Q: What surface does the binder cover? The target is an Apea-like HEPN domain-containing protein from Alphaproteobacteria, and the binder is a 94-residue minibinder.

Target: MGKTPYDDRDDLEKLRSQWKKIDGILERRKEWSAAIVRAATAAEIAANIAIRKRFESESKFSSEFVDSLLRWANGIDGKFGRLIIPAERDEVRKKALGKLKKRSERLNKKRNAIVHQGAFASKREMRELVNLSREIVNELVIPWEPEFVLGGEKLTSSKVPKAKKVLKATNAKGRKKKS

Starting binder: MSMKDKIDDIIDEEGEKAADDSSKKSPKDLGWSKDDWEELVEIIKDYLSSHGFDKEELKELLKDFENMSDWYKVIMIIIVVFIRRENRRRRRRR

The two are predicted to dock like this:
């Protein structure tokens, strides 16, 4: 039942798949509601990853039990309030997660309105909620996967000044290794 | 004195402590409703029913309660509450 430790690679692939689909939608006007729904899904996948990683590192209970806890802590709000925030030991991070939870209620509420009432979303609202989801994903996954990057920022150095400085400037035209 | 009595004493002590700390670490402070709490107890009850109730494992876990992580503490509190609830039911039936 718990012989194999939780391998988050599958869930990381699901998370990347959601974001790839979000990126493909951002340029299409009539699919902004779909982007929000996918952003909400991505945030929940990230919450599940964070919970499973912490529970595995701190307990001997089975993955079946963790699955039951995840069902009990339903939705992103439930996962924040019942599992993620109470488990956080760092008071600065705990306060930041509390603020993030309150902001995530907007994402969850809009997702529900889209799914259950057919609500529309503006481009501005979609951008705000996708960015919020990106923040949630990064906050929840990076402690367990420090090299995880969402949204392809690693493929372009123009918007990540610190990473660009760490990689050092190169002027080779593909003949030399870049990093 | 039985293990059950020792567990009940621990539960009663933690219950009084929880009443004093309800503004800090109680389920209500964390935004957990009574229904949320009861659902979690049922999840733990179902898990224990499926995997058996290992008396020696529980005793060992309770010895280290104060050194547990917050996750483990939350789970152990719920297990303890479940045991207390079952003990109270049995005492009433006689």
């Amino acid at each position: 039942m718990g012989k194999t430790p939780y391998d988050d690679r599958d869930d990381l692939e699901k998370l990347r798949s959601q974001w790839k689909k979000i990126d493909g939608i951002l340029e299409r006007r009539k699919e902004w509601s779909a982007a929000i729904v996918r952003a909400a899904t991505a945030a929940e996948i990230a919450a599940n990853i964070a919970i499973r990683k912490r529970f595995e590192s701190e307990s001997k209970f089975s993955s079946e039990f963790v699955d039951s806890l995840l069902r009990w802590a339903n939705g992103i709000d439930g996962k924040f309030g019942r599992l993620i925030i109470p488990a956080e030991r760092d008071e600065v991070r705990k306060k930041a997660l509390g603020k993030l939870k309150k902001r995530s209620e907007r994402l969850n509420k809009k997702r529900n309105a889209i799914v259950h009432q057919g609500a529309f979303a503006s481009k501005r609202e979609m951008r705000e909620l996708v960015n919020l989801s990106r923040e949630i994903v990064n906050e929840l996954v990076i402690p367990w996967e420090p090299e995880f990057v969402l949204g392809g920022e690693k493929l372009t150095s123009s918007k990540v000044p610190k990473a660009k400085k760490v990689l050092k400037a190169t002027n080779a035209k593909g003949r030399k290794k870049k990093s | 004195m039985s293990m059950k009595d020792k567990i009940d004493d621990i539960i009663d002590e933690e219950g009084e402590k929880a009443a004093d700390d309800s503004s800090k670490k109680s389920p209500k402070d964390l935004g957990w409703s009574k229904d949320d709490w009861e659902e979690l107890v049922e999840i733990i009850k179902d898990y224990l029913s499926s995997h058996g109730f290992d008396k020696e494992e529980l005793k060992e876990l309770l010895k280290d309660f104060e050194n547990m992580s917050d996750w483990y503490k939350v789970i152990m509190i719920i297990i303890v509450v479940f045991i207390r609830r079952e003990n109270r039911r049995r005492r009433r039936r006689r």

A: It covers a largely helical patch of the target, where F55, F61, F65, W72 and L83 offer hydrophobic surface beside the charged R82. The binder meets it mainly with its second and fourth helices. All structures and binding effects here are computed estimates that would need experimental confirmation.

Q: How is predicted binding affected by the binder swap W32Y?

A: Positively. In this loop, tyrosine keeps tryptophan's packing on target W72 and R82, reaches P86 and hydrogen-bonds to the R82 backbone, which may explain the gain. Binder E39 also takes over from D36 in hydrogen-bonding to target W72. This becomes the working design, the reference for the next round.

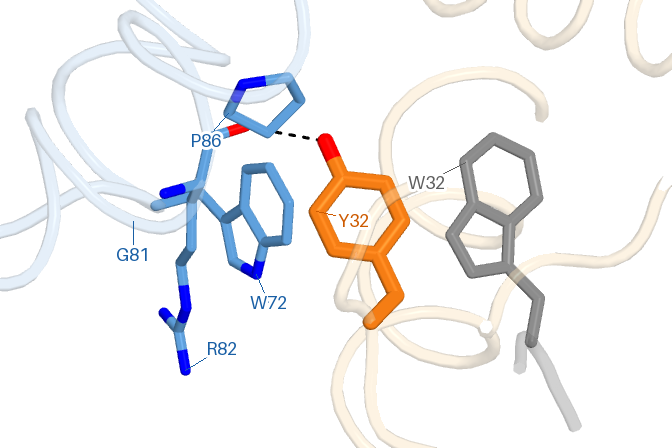
W32Y near target W72, R82 and P86, with the old side chain gray, the new one orange and target residues blue. In every panel, a dashed line is a polar contact in that particular model; the description keeps to bonds found in a majority of the models.

Q: Is binding predicted to be better after L40Y, or not?

A: Not. It's far worse. Leucine in helix 2 packs against target W72, whereas the tyrosine variant has no reliable pose. The ring may be too bulky here.

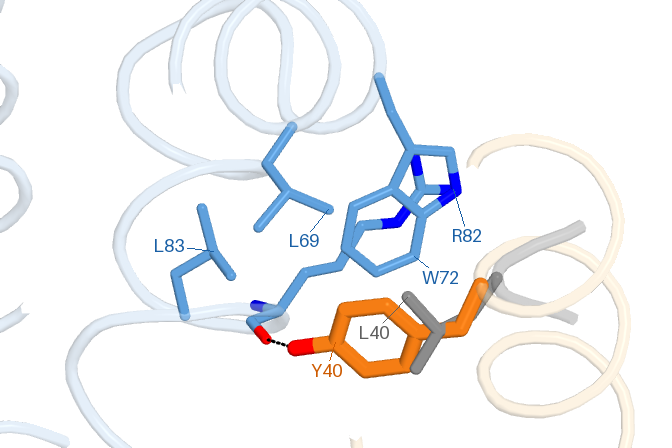
L40Y with target L69, W72, R82 and L83.

Q: How should Y72H rank against the working design in predicted binding?

A: About level, so tyrosine stays. In helix 4, it hydrogen-bonds to the backbone of target E58 and rests on E58, S59 and F61. Histidine bonds to S59 instead and lies against F55, S59 and F61, apparently an even trade.

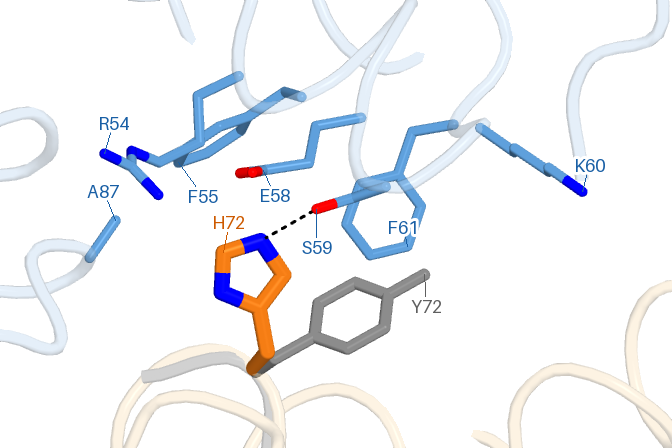
Y72H among target F55, E58, S59 and F61.

Q: Does E39F look favourable or unfavourable for binding?

A: Strongly unfavourable, with no dependable pose predicted. The helix 2 glutamate packs on and hydrogen-bonds to target W72, and forms a salt bridge with R82. Phenylalanine can supply neither polar interaction.

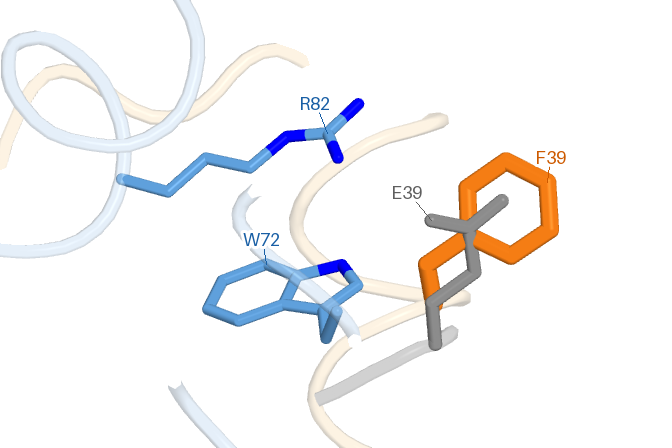
E39F beside target W72 and R82.

Q: How do L30F and Y72L together affect modelled binding?

A: Positively, and both enter the working design. Binder L72 gives up tyrosine's hydrogen bond but packs on target F55, E58 and F61, a largely aromatic setting that plausibly suits leucine. Binder I75 gains contact with target F65. Loop position 30 only grazes target P86 before and after. Neither swap can be credited alone.

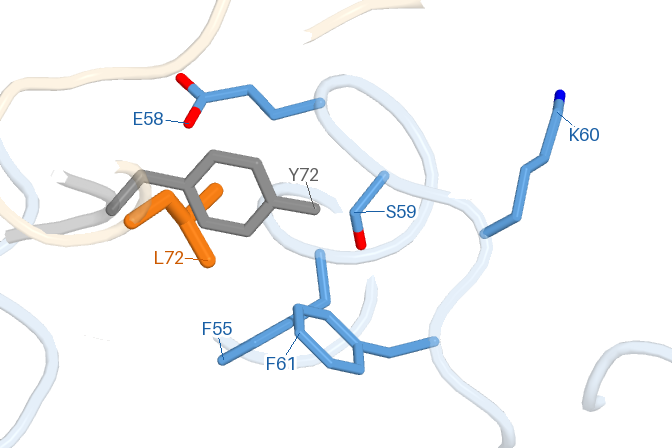
Y72L with target F55, E58 and F61.

Q: Is predicted binding better with Y47F and M68V?

A: No, it's worse. In helix 2, phenylalanine still lies on target E64 and F65, but lacks the hydroxyl that bonds to S62. Loop position 68 just brushes target E58 and R89 either way. The lost bond is a plausible cost, though valine may contribute.

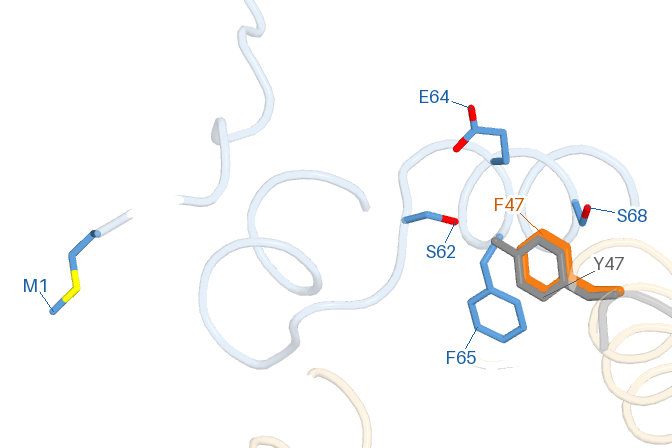
Y47F near target S62, E64 and F65.

Q: Where should E57D with S69T rank?

A: Below the working design in predicted binding. Shortening residue 57 in helix 3 removes a faint contact with target S62. In the loop, serine's hydrogen bond to target E58 gives way to threonine packing on R89, and binder I75 leaves target F65. Either swap could be responsible.

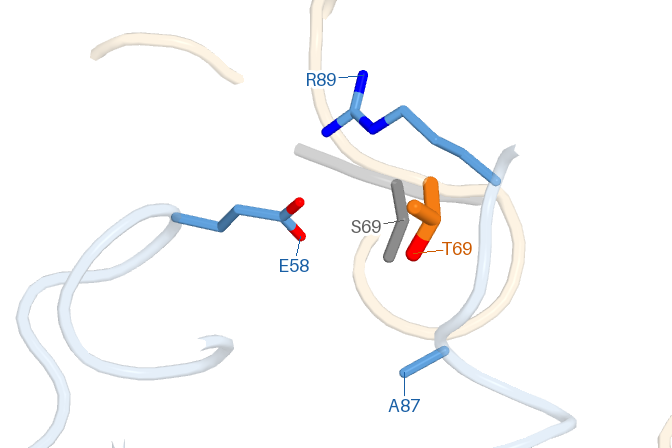
S69T with target E58, A87 and R89.

Q: Is the pair E39I and D64Y favourable or unfavourable?

A: Unfavourable, by prediction. Isoleucine still touches target W72 but loses the hydrogen bond and the R82 salt bridge, a likely cost. In helix 3, tyrosine packs on target K60, where aspartate only skimmed E58. Binder I75 again loses target F65.

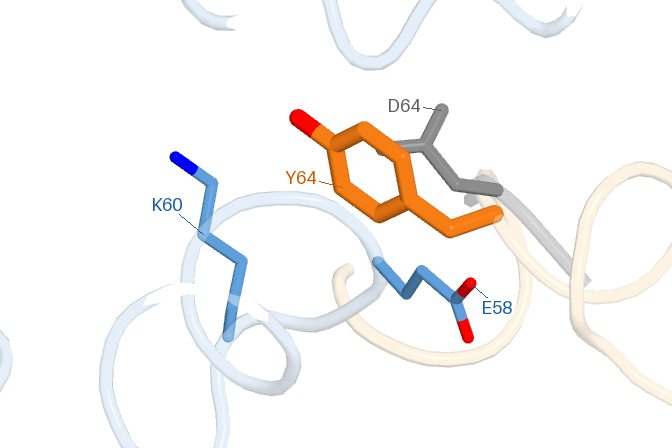
D64Y near target E58 and K60.

Q: How does E39I alone affect predicted binding?

A: Very negatively. Both polar interactions disappear again, and binder L61 and L72 lose some packing. Hydrophobic contact with target W72 seems no substitute for the carboxylate. The previous pair suffers less, so D64Y may partly compensate.

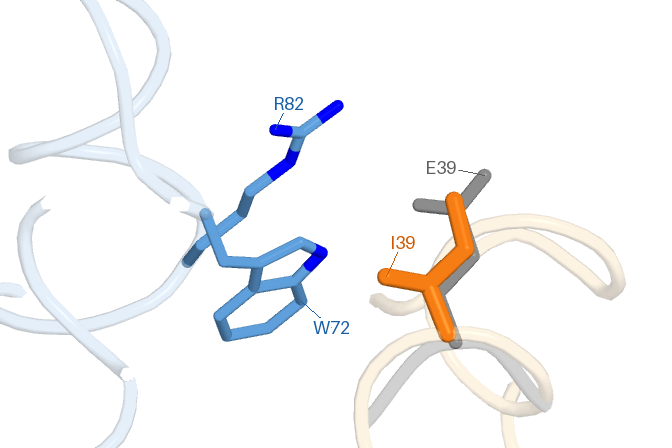
E39I beside target W72 and R82.

Q: Is binding expected to be better after N67S and S69N?

A: Not better; essentially unchanged, so neither is kept this round. Residue 67, in helix 3, bonds to target R89 through its backbone, which serine preserves. Asparagine at 69 keeps the bond to target E58 and adds one to the A87 backbone, plus packing on R89. Those additions bring no evident gain.

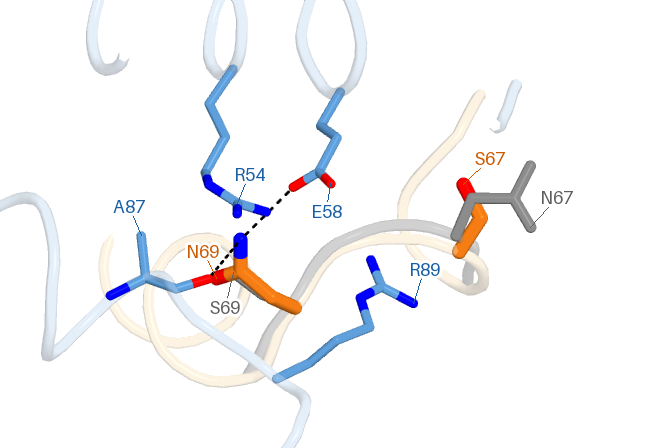
S69N and N67S with target E58, A87 and R89.

Q: How should F30G rank in predicted binding?

A: Far below the working design. Only a glancing contact with target P86 disappears, too little to explain the drop. Phenylalanine may support the binder's loop, which glycine would loosen.

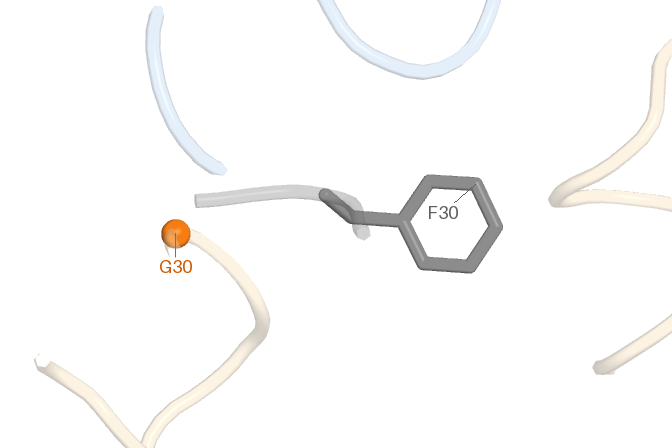
F30G, with no target residue close enough to be drawn.

Q: Is F30W favourable or unfavourable in the prediction?

A: Unfavourable. Tryptophan grazes target P86 just as phenylalanine does, so the contacts offer no explanation. The loop may fit a medium-sized ring best.

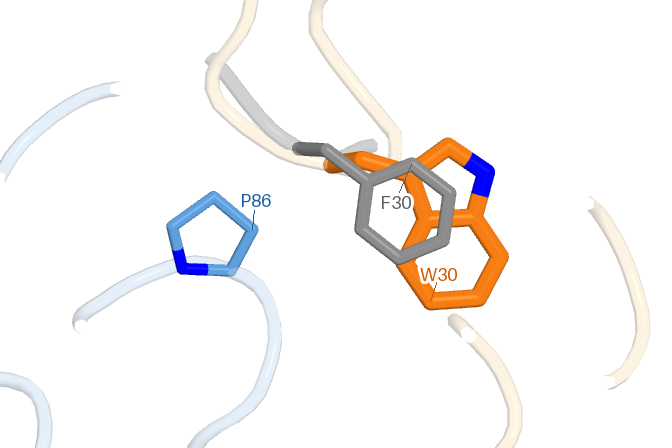
F30W near target P86.

Q: How is computed binding affected by Y32D with E39S?

A: Very negatively, and no trustworthy pose emerges. Aspartate lacks the ring that covers target W72, R82 and P86, while serine is short and cannot form the R82 salt bridge. Their separate costs are unknown.

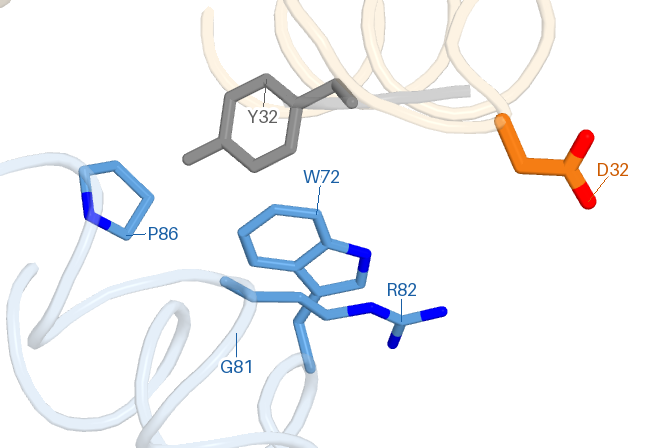
Y32D with target W72, R82 and P86.

Q: Is predicted binding better after M68I, or not?

A: Not. It's worse. Both side chains hardly reach target E58 and R89, but binder L61 loses its packing on target K60 and F61. Isoleucine, like the earlier valine, branches near the backbone and may suit this loop less than flexible methionine.

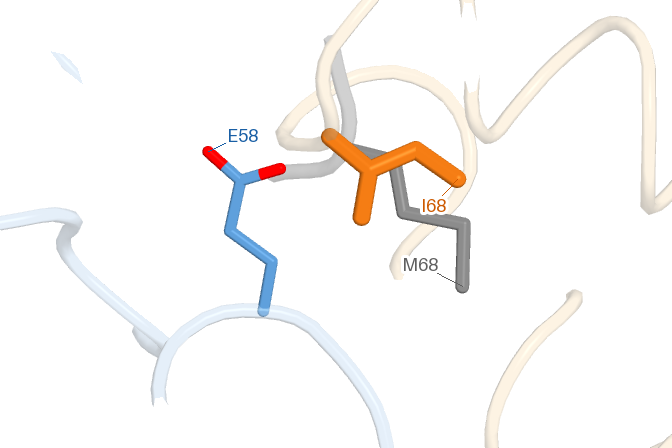
M68I near target E58.

Q: Where do L40A and G52Y together rank?

A: Far below the working design, with no convincing pose predicted. Alanine removes most of the side chain that meets target W72. Loop residue G52 has no lasting target contact, but replacing it could strain the binder. With the L40Y result, this suggests position 40 needs about leucine's size, though the pair cannot prove it.

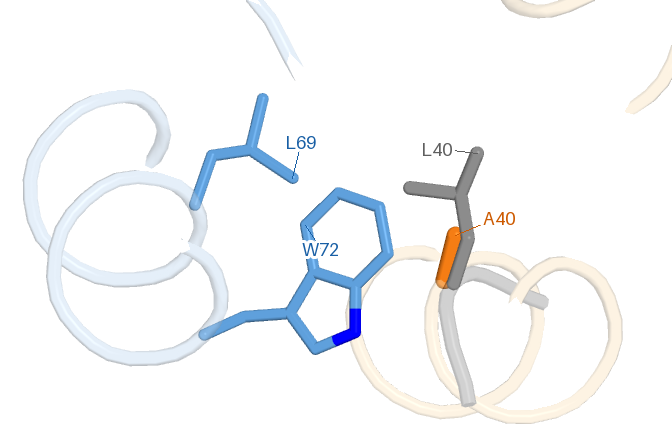
L40A beside target L69 and W72.

Q: Is I43T favourable or unfavourable for modelled binding?

A: Favourable, and it joins the working design. Both side chains pack from helix 2 onto target S68 and W72, so the contacts don't reveal why. A smaller, more polar residue may sit more comfortably beside the serine.

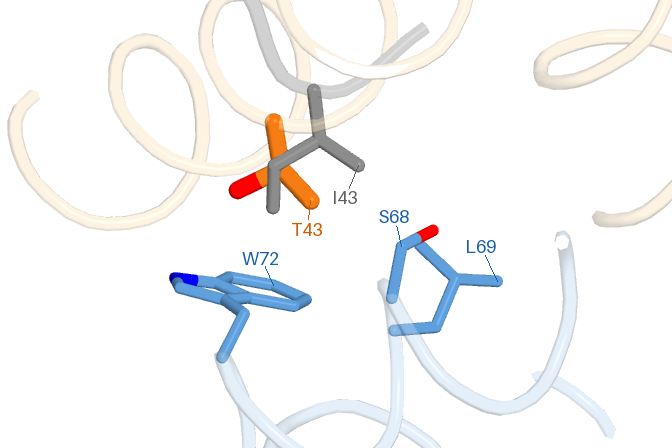
I43T with target S68, L69 and W72.

Q: How do N67S and W71L affect predicted binding?

A: Positively, and both are kept. Serine retains the backbone bond to target R89. In helix 4, leucine holds on to target P86 and A87 but gives up tryptophan's contacts with F55 and L83. Binder F30 now packs on target P86 and binder D64 hydrogen-bonds to target S59, while binder I79 leaves target F61. The smaller residue may let the binder settle differently, but neither swap is tested alone.

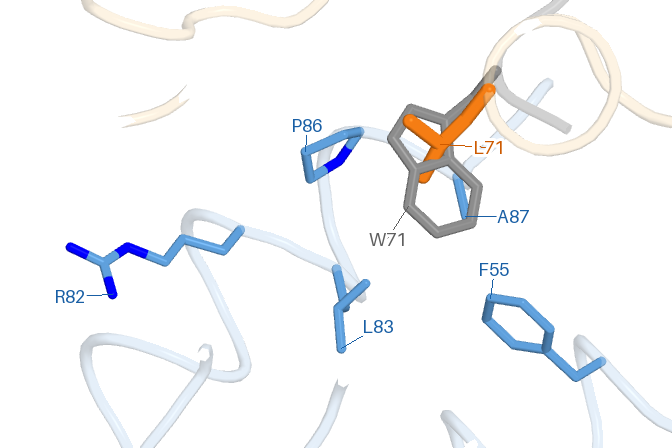
W71L among target F55, L83, P86 and A87.

Q: Which design is best overall?

A: The one carrying L30F, W32Y, I43T, N67S, W71L and Y72L. It is predicted to bind far better than the start, with a confidently modelled interface.

Final binder: MSMKDKIDDIIDEEGEKAADDSSKKSPKDFGYSKDDWEELVETIKDYLSSHGFDKEELKELLKDFESMSDLLKVIMIIIVVFIRRENRRRRRRR

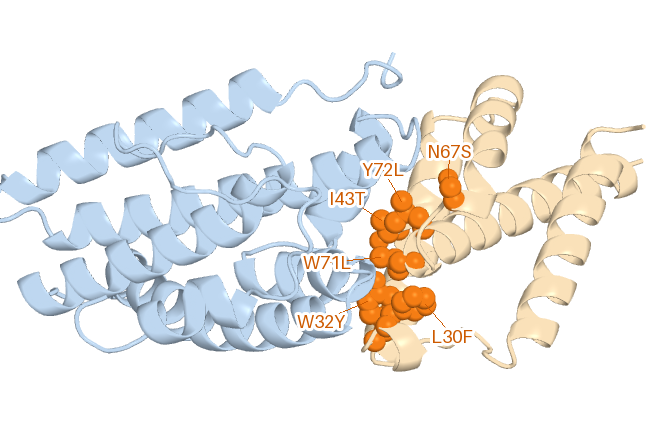
The final complex, with the target pale blue, the binder pale orange and side chains that differ from the start as orange spheres.

Q: What does this target want from a binder?

A: Around target W72 and R82, the predictions favor tyrosine at binder position 32, glutamate at 39, leucine at 40 and threonine at 43, combining close packing with hydrogen bonds and a salt bridge. Along target F55, F61 and F65, they favor hydrophobic side chains such as binder I44, L72, I75, M76 and I79, with Y47 also bonding to target S62. Near target P86, they favor binder F30 and L71, although both leucine swaps succeed only as parts of pairs.

They disfavor losing the carboxylate at binder position 39, tyrosine or probably alanine at 40, glycine or tryptophan at 30, and isoleucine at 68. Extra bulk or extra contacts alone do not reliably improve predicted binding.